# Side chain by side chain: a nanobody against a RelE/ParE family toxin

The target was a RelE/ParE family toxin from a type II toxin-antitoxin system of unclassified Euryarchaeota, and the binder was a 116-residue nanobody.

Target: MGLRARDIVLSTAAAESLVRLEGSPDPASRSIARRVRSFRSILLADCLHGEVVKKDRIPKALKDRYGLENLFVEDLPSFWRLLYAIVRDRGERYIAVVEIADHKAYDRWFRGRGH

Starting nanobody: QLQLVESGGGLVQAGGSMRLSCAASGTIAYLNMGWHRQAPGKQRELVAKITDGSTYYDDSVKGRFTISRDNTKNTVYLQMNSLKVEDTAVYYCAAFVFDGSWTNYWGQGTQVTVSS

Co-folded model of the target and the binder:
């Protein structure tokens, strides 16, 4: 039994990343995109499924860019990460996928935080 | 900044068909895209929505309207069949994203008038 969300919404950055992954000639990139899409049903049924990032460990750059009050992470193939937050609109819960990050981008966001 | 431009509206007889188009200035793949309408004196209402892998229709249009998209053309469509006078409204294309806040990109609208 999990905490349900009404729908998933993407940032423009996340949508662009997913298009690039899906359109890549590289099978590994397409596998990452497939895994991202597989999370839709999982996260709608339980928006707390991802690993929580404690509030004091949320990178300032992500807070500033997205106005985050919370952050969750899902592992993707090839050390990619799906970064999402639980957000509200008129009392309804949504999942905001804010970034789909490769290992380098993830490390840049989190530079030493959470060791 | 995503820009949306609707086209395809006009005058149509009841029972007729019409296809609306919404051209986007950027990628719409995987975005939550929708068609809304606003009849005179009424609030804007959701008519149809398309997400990655699913669609939603308001009960008043289910079975008559079909939303679809062509990601290679960055275009969303609304096929409207068996039109009724009560379908008369301005139809708006919308994209719903989260870029630091809830961001709704709206087109300027296209008028659909269904005459008896």
């Amino acid at each position: 039994m999990g905490l349900r969300a009404r729908d998933i919404v993407l940032s423009t950055a996340a949508a662009e990343s997913l298009v690039r992954l899906e359109g890549s000639p590289d099978p590994a990139s397409r596998s990452i995109a497939r895994r991202v899409r597989s999370f839709r049903s999982i996260l709608l049924a339980d928006c707390l499924h991802g690993e929580v990032v404690k509030k004091d460990r949320i990178p300032k750059a992500l807070k500033d860019r997205y106005g985050l009050e919370n952050l969750f992470v899902e592992d993707l193939p090839s050390f990619w990460r799906l970064l999402y937050a639980i957000v509200r609109d008129r009392g309804e819960r949504y999942i905001a996928v804010v970034e789909i990050a490769d290992h380098k981008a993830y490390d840049r966001w989190f530079r030493g935080r959470g060791h | 900044q995503l820009q949306l431009v609707e086209s395809g509206g006009g005058l149509v007889q009841a029972g007729g068909s019409m296809r609306l188009s919404c051209a986007a200035s950027g990628t719409i793949a995987y975005l939550n895209m929708g068609w809304h309408r606003q009849a005179p004196g009424k609030q804007r209402e959701l008519v149809a929505k398309i997400t990655d892998g699913s669609t939603y229709y308001d009960d008043s249009v289910k079975g008559r309207f079909t939303i679809s998209r062509d990601n290679t053309k960055n275009t969303v469509y609304l096929q409207m069949n068996s039109l009724k006078v009560e379908d008369t409204a301005v139809y708006y294309c919308a994209a719903f994203v989260f870029d630091g806040s809830w961001t709704n990109y709206w087109g300027q609208g296209t008028q659909v008038t269904v005459s008896s």

The site on the toxin combined strand residues (I8 to L10, V87 to D89, Y94, A96, V98), helical residues (T12, A15, E16, L18, V19, E22, R37, R65, Y66) and the loop residues D7, S11 and L68. Numbering runs sequentially along each chain, without an antibody scheme.

All structures and binding effects here were predicted by a model, and none was measured at the bench. Each step made one swap in the nanobody and was compared with the reference, meaning the best design up to that point.

## Step 1: F98→Q

F98, in the nanobody's CDR3 loop, lay against target V9, V87 and A96 and shared a backbone hydrogen bond with L10. Glutamine scored below the reference. The model could not place this variant reliably, perhaps because a polar amide suits that greasy patch poorly.

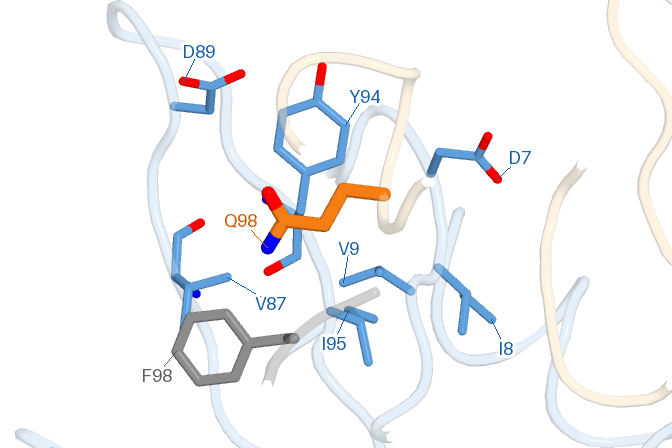
F98→Q overlaid on the earlier pose, with the old side chain gray, the new one orange and target residues, including V9, V87 and Y94, blue. Dashes in these pictures mark polar contacts in a single prediction; the description keeps to bonds found in a majority of the models.

## Step 2: N32→F

In CDR1, N32 hydrogen-bonded to the backbone of target I8. Predicted affinity was higher with phenylalanine, and this variant became the reference. The ring only grazed target D7, and nanobody Y30 lost contact with target R37, so the contacts do not explain the gain.

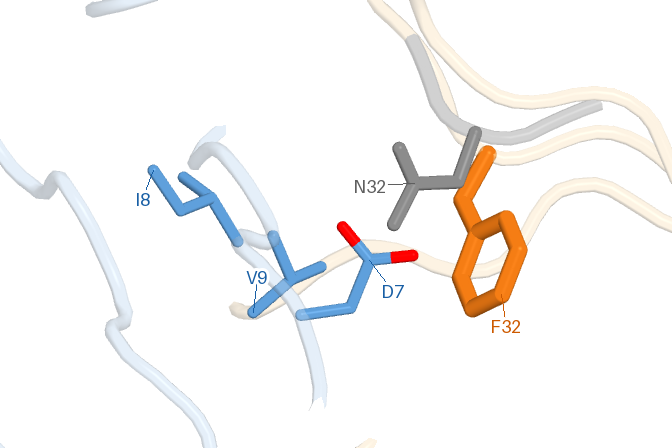
N32→F beside target D7, I8 and V9.

## Step 3: F32→L

The newly installed F32 made only glancing contact with target D7. Leucine underperformed in silico, so phenylalanine stayed. L32 did rest against target V9, a reminder that an added contact need not improve a design.

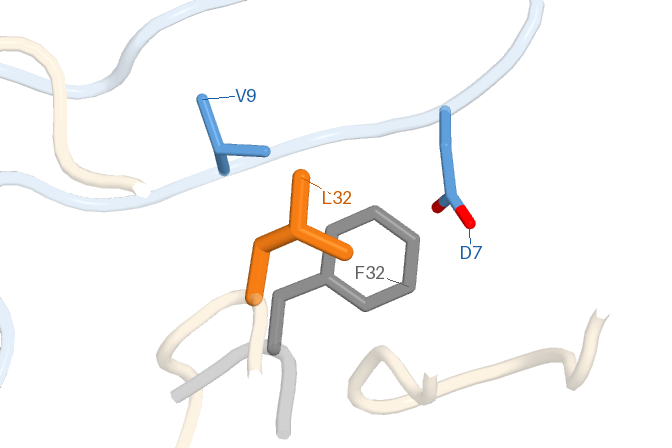
F32→L with target D7 and V9.

## Step 4: A29→L

A29 of CDR1 brushed target A15 and V19. With leucine, the nanobody was far less likely to bind, by the model. No dependable pose emerged, and there may be too little room beside the helix for a larger side chain.

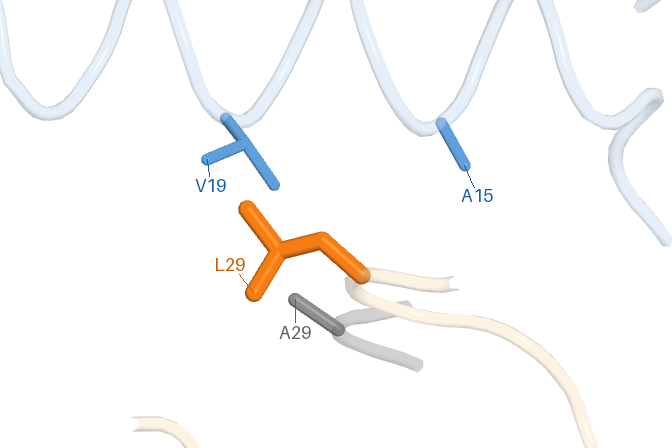
A29→L overlaid on the earlier pose, near target A15 and V19.

## Step 5: G100→Y

G100 in CDR3 skimmed target R65, Y66 and G67. Tyrosine scored far below the reference. Its binding mode was left uncertain, which suggests that the loop needs glycine's small size or backbone freedom here.

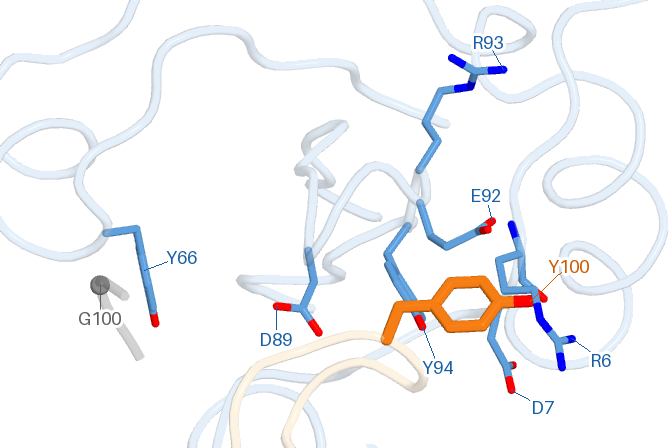
G100→Y overlaid on the earlier pose, with target Y66, D89 and Y94.

## Step 6: Y30→F

Y30 of CDR1 leaned on target L18 and V19 and hydrogen-bonded to E22. The swap was computed to be strongly unfavorable. The model found no convincing complex, possibly because phenylalanine lacks the hydroxyl that can bond to a glutamate.

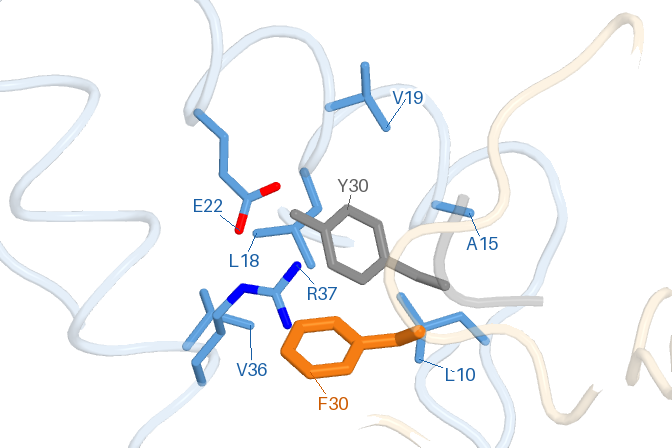
Y30→F among target L18, V19, E22 and R37.

## Step 7: W102→L

W102 in CDR3 covered target V9, V87, R88, D89 and Y94, with a hydrogen bond to the R88 backbone. Leucine outperformed it in silico by a wide margin and was carried forward.

L102 kept all those partners except R88. Meanwhile, nanobody F96 gained contact with target V9, and nanobody F98 with target L68. The smaller hydrophobic residue may have let the whole loop settle more snugly.

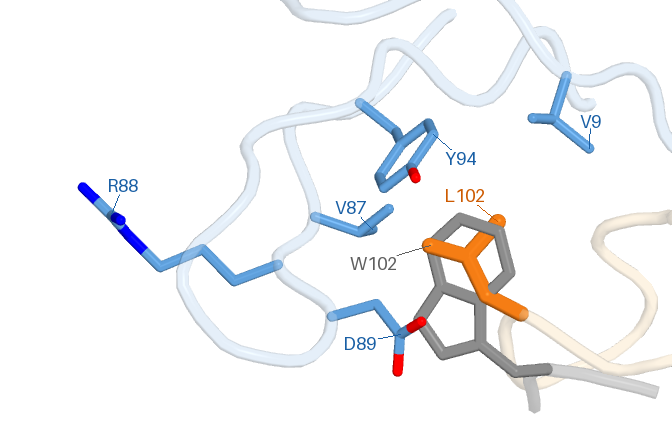
W102→L against target V9, V87, R88, D89 and Y94.

## Step 8: Y30→F

In the new reference, nanobody Y30 still touched target L18 and V19, but without the E22 hydrogen bond. Predicted affinity was lower with phenylalanine.

F30 added contacts with target E22 and R37, nanobody D52 formed a salt bridge to that arginine, and nanobody F96 reached target Y94. These gains do not explain the decline, though a milder penalty than in step 6 fits having no E22 bond to lose.

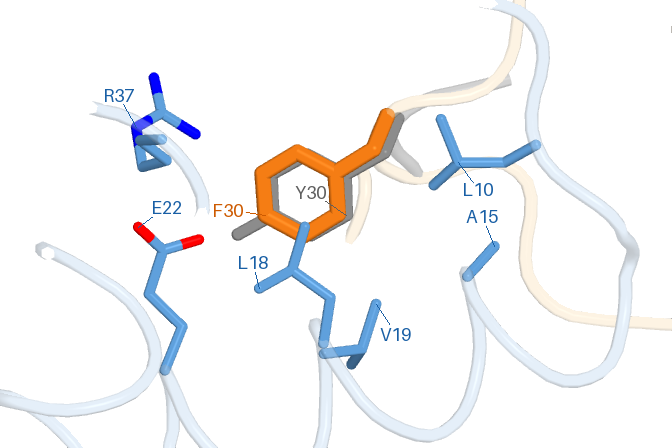
Y30→F with target L18, V19, E22 and R37.

## Step 9: G100→D

Nanobody G100 remained in light contact with target R65 and Y66. Aspartate was computed to be highly unfavorable. Despite the nearby positive charge, no reliable pose resulted. As with tyrosine, simply having a side chain may have been the problem.

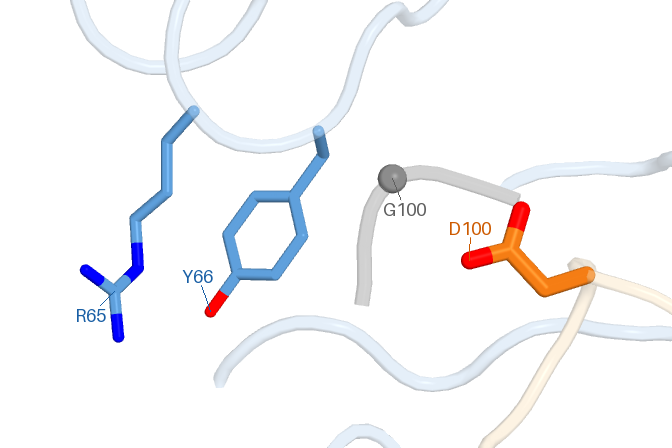
G100→D overlaid on the earlier pose, by target R65 and Y66.

## Step 10: L102→D

Nanobody L102 sat against target V9, V87, D89 and Y94. Aspartate scored far below it. Although nanobody V97 picked up target S11 and T12, the swap put a negative charge close to target D89. Repulsion probably compounded the loss of hydrophobic contact.

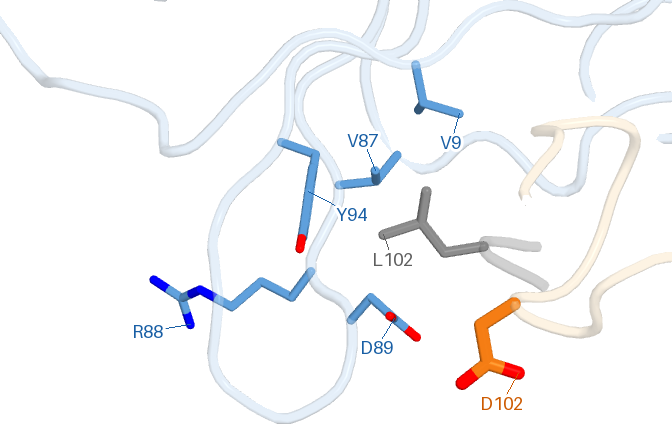
L102→D near target V9, V87, D89 and Y94.

## Step 11: F98→L

By now, nanobody F98 nestled among target Y66, L68, V87, A96 and V98, keeping its backbone bond to L10. Predicted affinity was much lower with leucine. The model could not settle on a complex, hinting that hydrophobicity is not enough without the ring's size and shape.

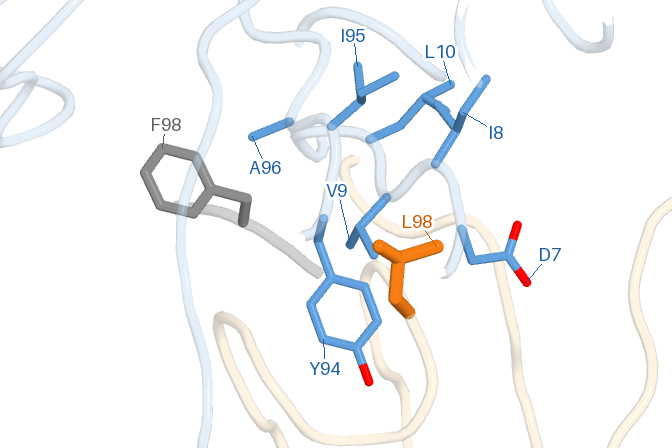
F98→L overlaid on the earlier pose, with target V9, L10 and A96.

## Step 12: S101→G

S101 of CDR3 had no lasting contact with the toxin. Glycine made binding more likely, by the model, and joined the reference.

G101 formed a backbone-to-backbone hydrogen bond with target Y66. Nanobody V97 gained target T12, while nanobody D99 let go of target S11. Glycine's flexibility plausibly allowed the main chain to turn toward its new partner.

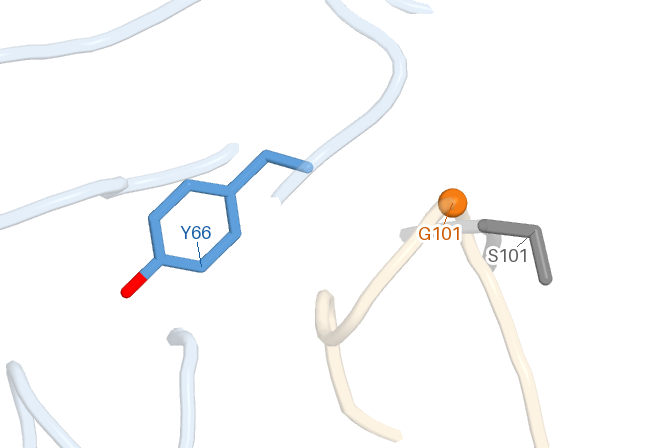
S101→G beside target Y66.

## Step 13: F98→E

Nanobody F98 still bonded to the target L10 backbone and contacted Y66, L68, V87, A96 and V98. Glutamate underperformed severely in silico. It yielded no trustworthy pose, consistent with the cost of burying a charge among nonpolar side chains.

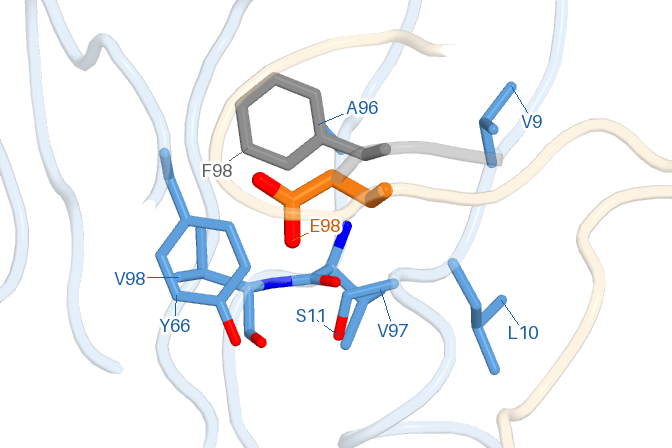
F98→E overlaid on the earlier pose, with target L10, Y66, A96 and V98.

## Step 14: F96→L

F96 in CDR3 rested on target V9. Leucine scored below the reference. It kept that contact, but nanobody L102 lost target Y94, so the larger ring may help to position its neighbors.

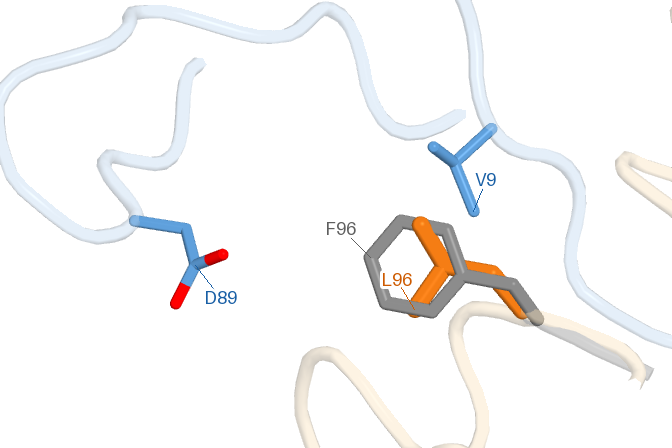
F96→L near target V9 and D89.

## Step 15: T27→V

T27 of CDR1 lay along target A15 and E16. Predicted affinity was about the same with valine, and the reference kept threonine. The similarly sized V27 held both contacts and added target V19, suggesting that threonine's hydroxyl mattered little.

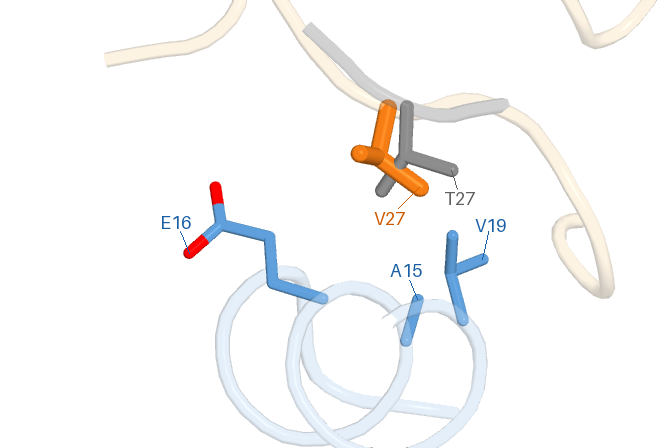
T27→V with target A15, E16 and V19.

## Step 16: G101→K

Nanobody G101 was linked to target Y66 through their backbones. Lysine was computed to be unfavorable. It found no stable partner, nanobody T27 lost target A15, and nanobody V97 lost target T12. A side chain here probably disfavors the loop shape that glycine allowed.

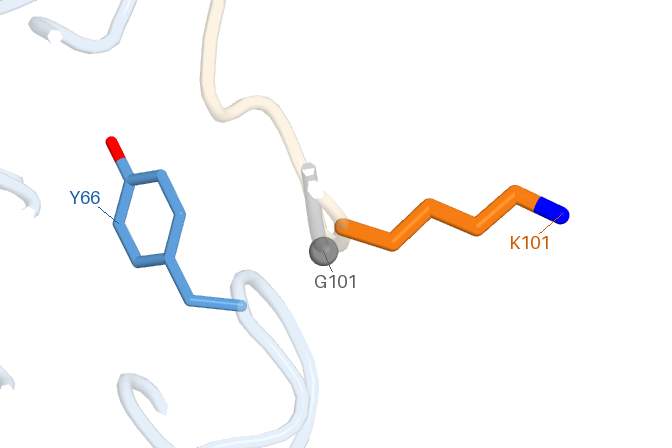
G101→K next to target Y66.

## Step 17: T27→M

Nanobody T27 met the target helix at A15 and E16. Methionine made binding less likely, by the model. It traded both contacts for target V19, as though too long to sit where threonine had.

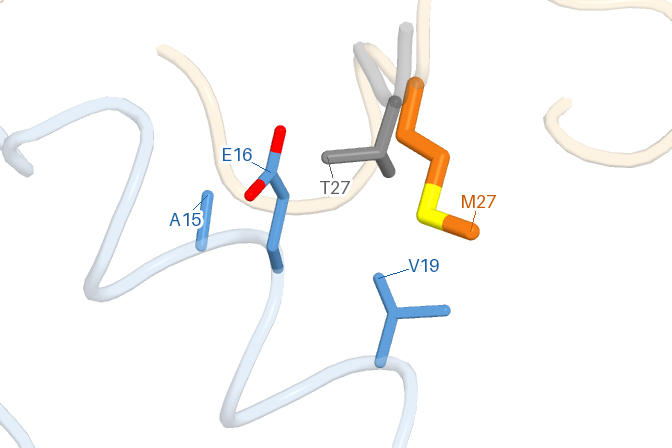
T27→M alongside target A15, E16 and V19.

## Step 18: T27→F

The same threonine, touching target A15 and E16, was next replaced by an aromatic residue. The variant scored below the reference. F27 reached target E16 and V19 but, like methionine, gave up A15, which points to a preference for compact side chains.

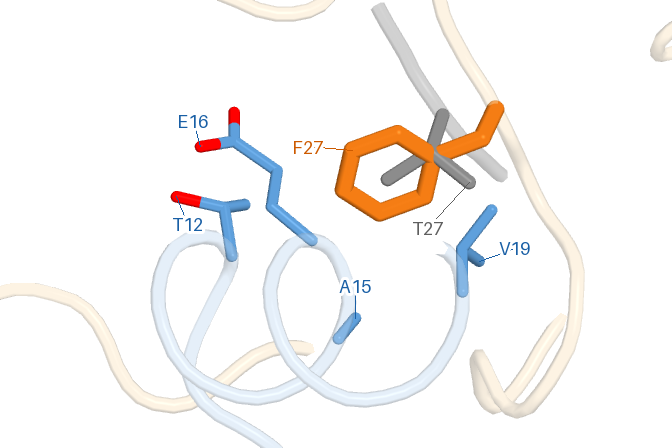
T27→F with target T12, A15, E16 and V19.

## Step 19: G101→I

Nanobody G101 supplied the backbone hydrogen bond to target Y66. Predicted affinity was far lower with isoleucine. That bond vanished and nanobody V97 left target T12, although nanobody D99 regained target S11. Isoleucine branches close to the backbone and may restrict the loop even more than lysine.

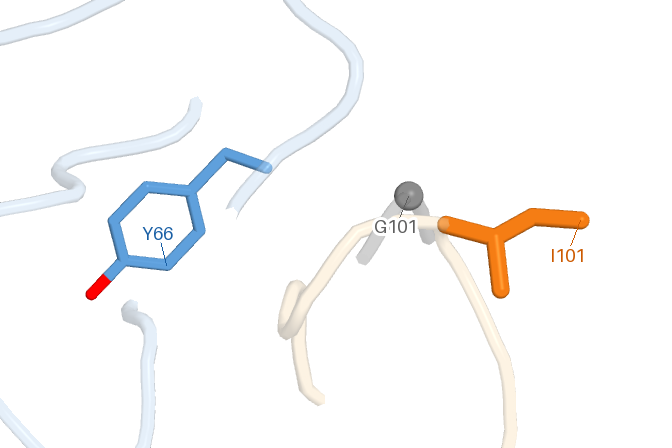
G101→I beside target Y66.

## What this target wants

The best design carried N32→F + S101→G + W102→L, and its predicted affinity was far higher than that of the start, with a confidently modelled interface.

Final nanobody: QLQLVESGGGLVQAGGSMRLSCAASGTIAYLFMGWHRQAPGKQRELVAKITDGSTYYDDSVKGRFTISRDNTKNTVYLQMNSLKVEDTAVYYCAAFVFDGGLTNYWGQGTQVTVSS

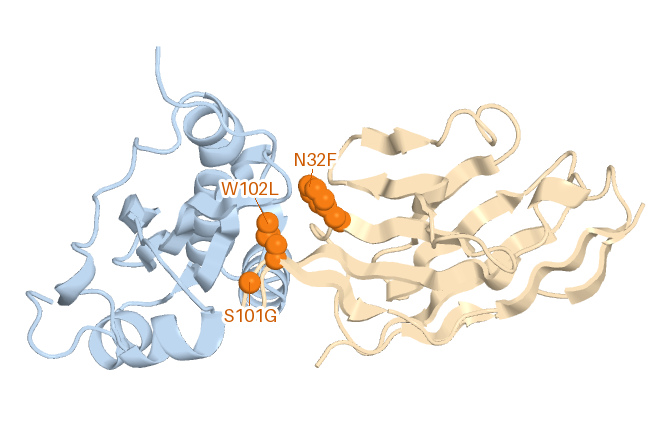
The final complex, with the target pale blue, the nanobody pale orange and the side chains that differ from the start as orange spheres.

The predictions favor an interface built around CDR3. Its core is the nanobody's aromatic F98, bonded to the target L10 backbone and surrounded by target Y66, L68, V87, A96 and V98. Nanobody F96 and a medium-sized hydrophobic residue at 102, leucine rather than tryptophan, cover target V9. Glycines are preferred at 100 and 101, where the loop passes target Y66. Nanobody V97 and D99 hold target T12, the latter through hydrogen bonds, though neither was varied.

In CDR1, the model favors compact threonine or valine at 27, small alanine at 29 and tyrosine at 30, all facing the target helix around A15 and V19. It also prefers phenylalanine at 32, which lay against target D7 and V9 in the final complex.

The predictions argue against polar, charged or smaller replacements at 98, a smaller residue at 96, and a negative charge at 102 beside target D89. They also disfavor removing the hydroxyl at 30, adding bulk at 27 or 29, and placing side chains at 100 or 101.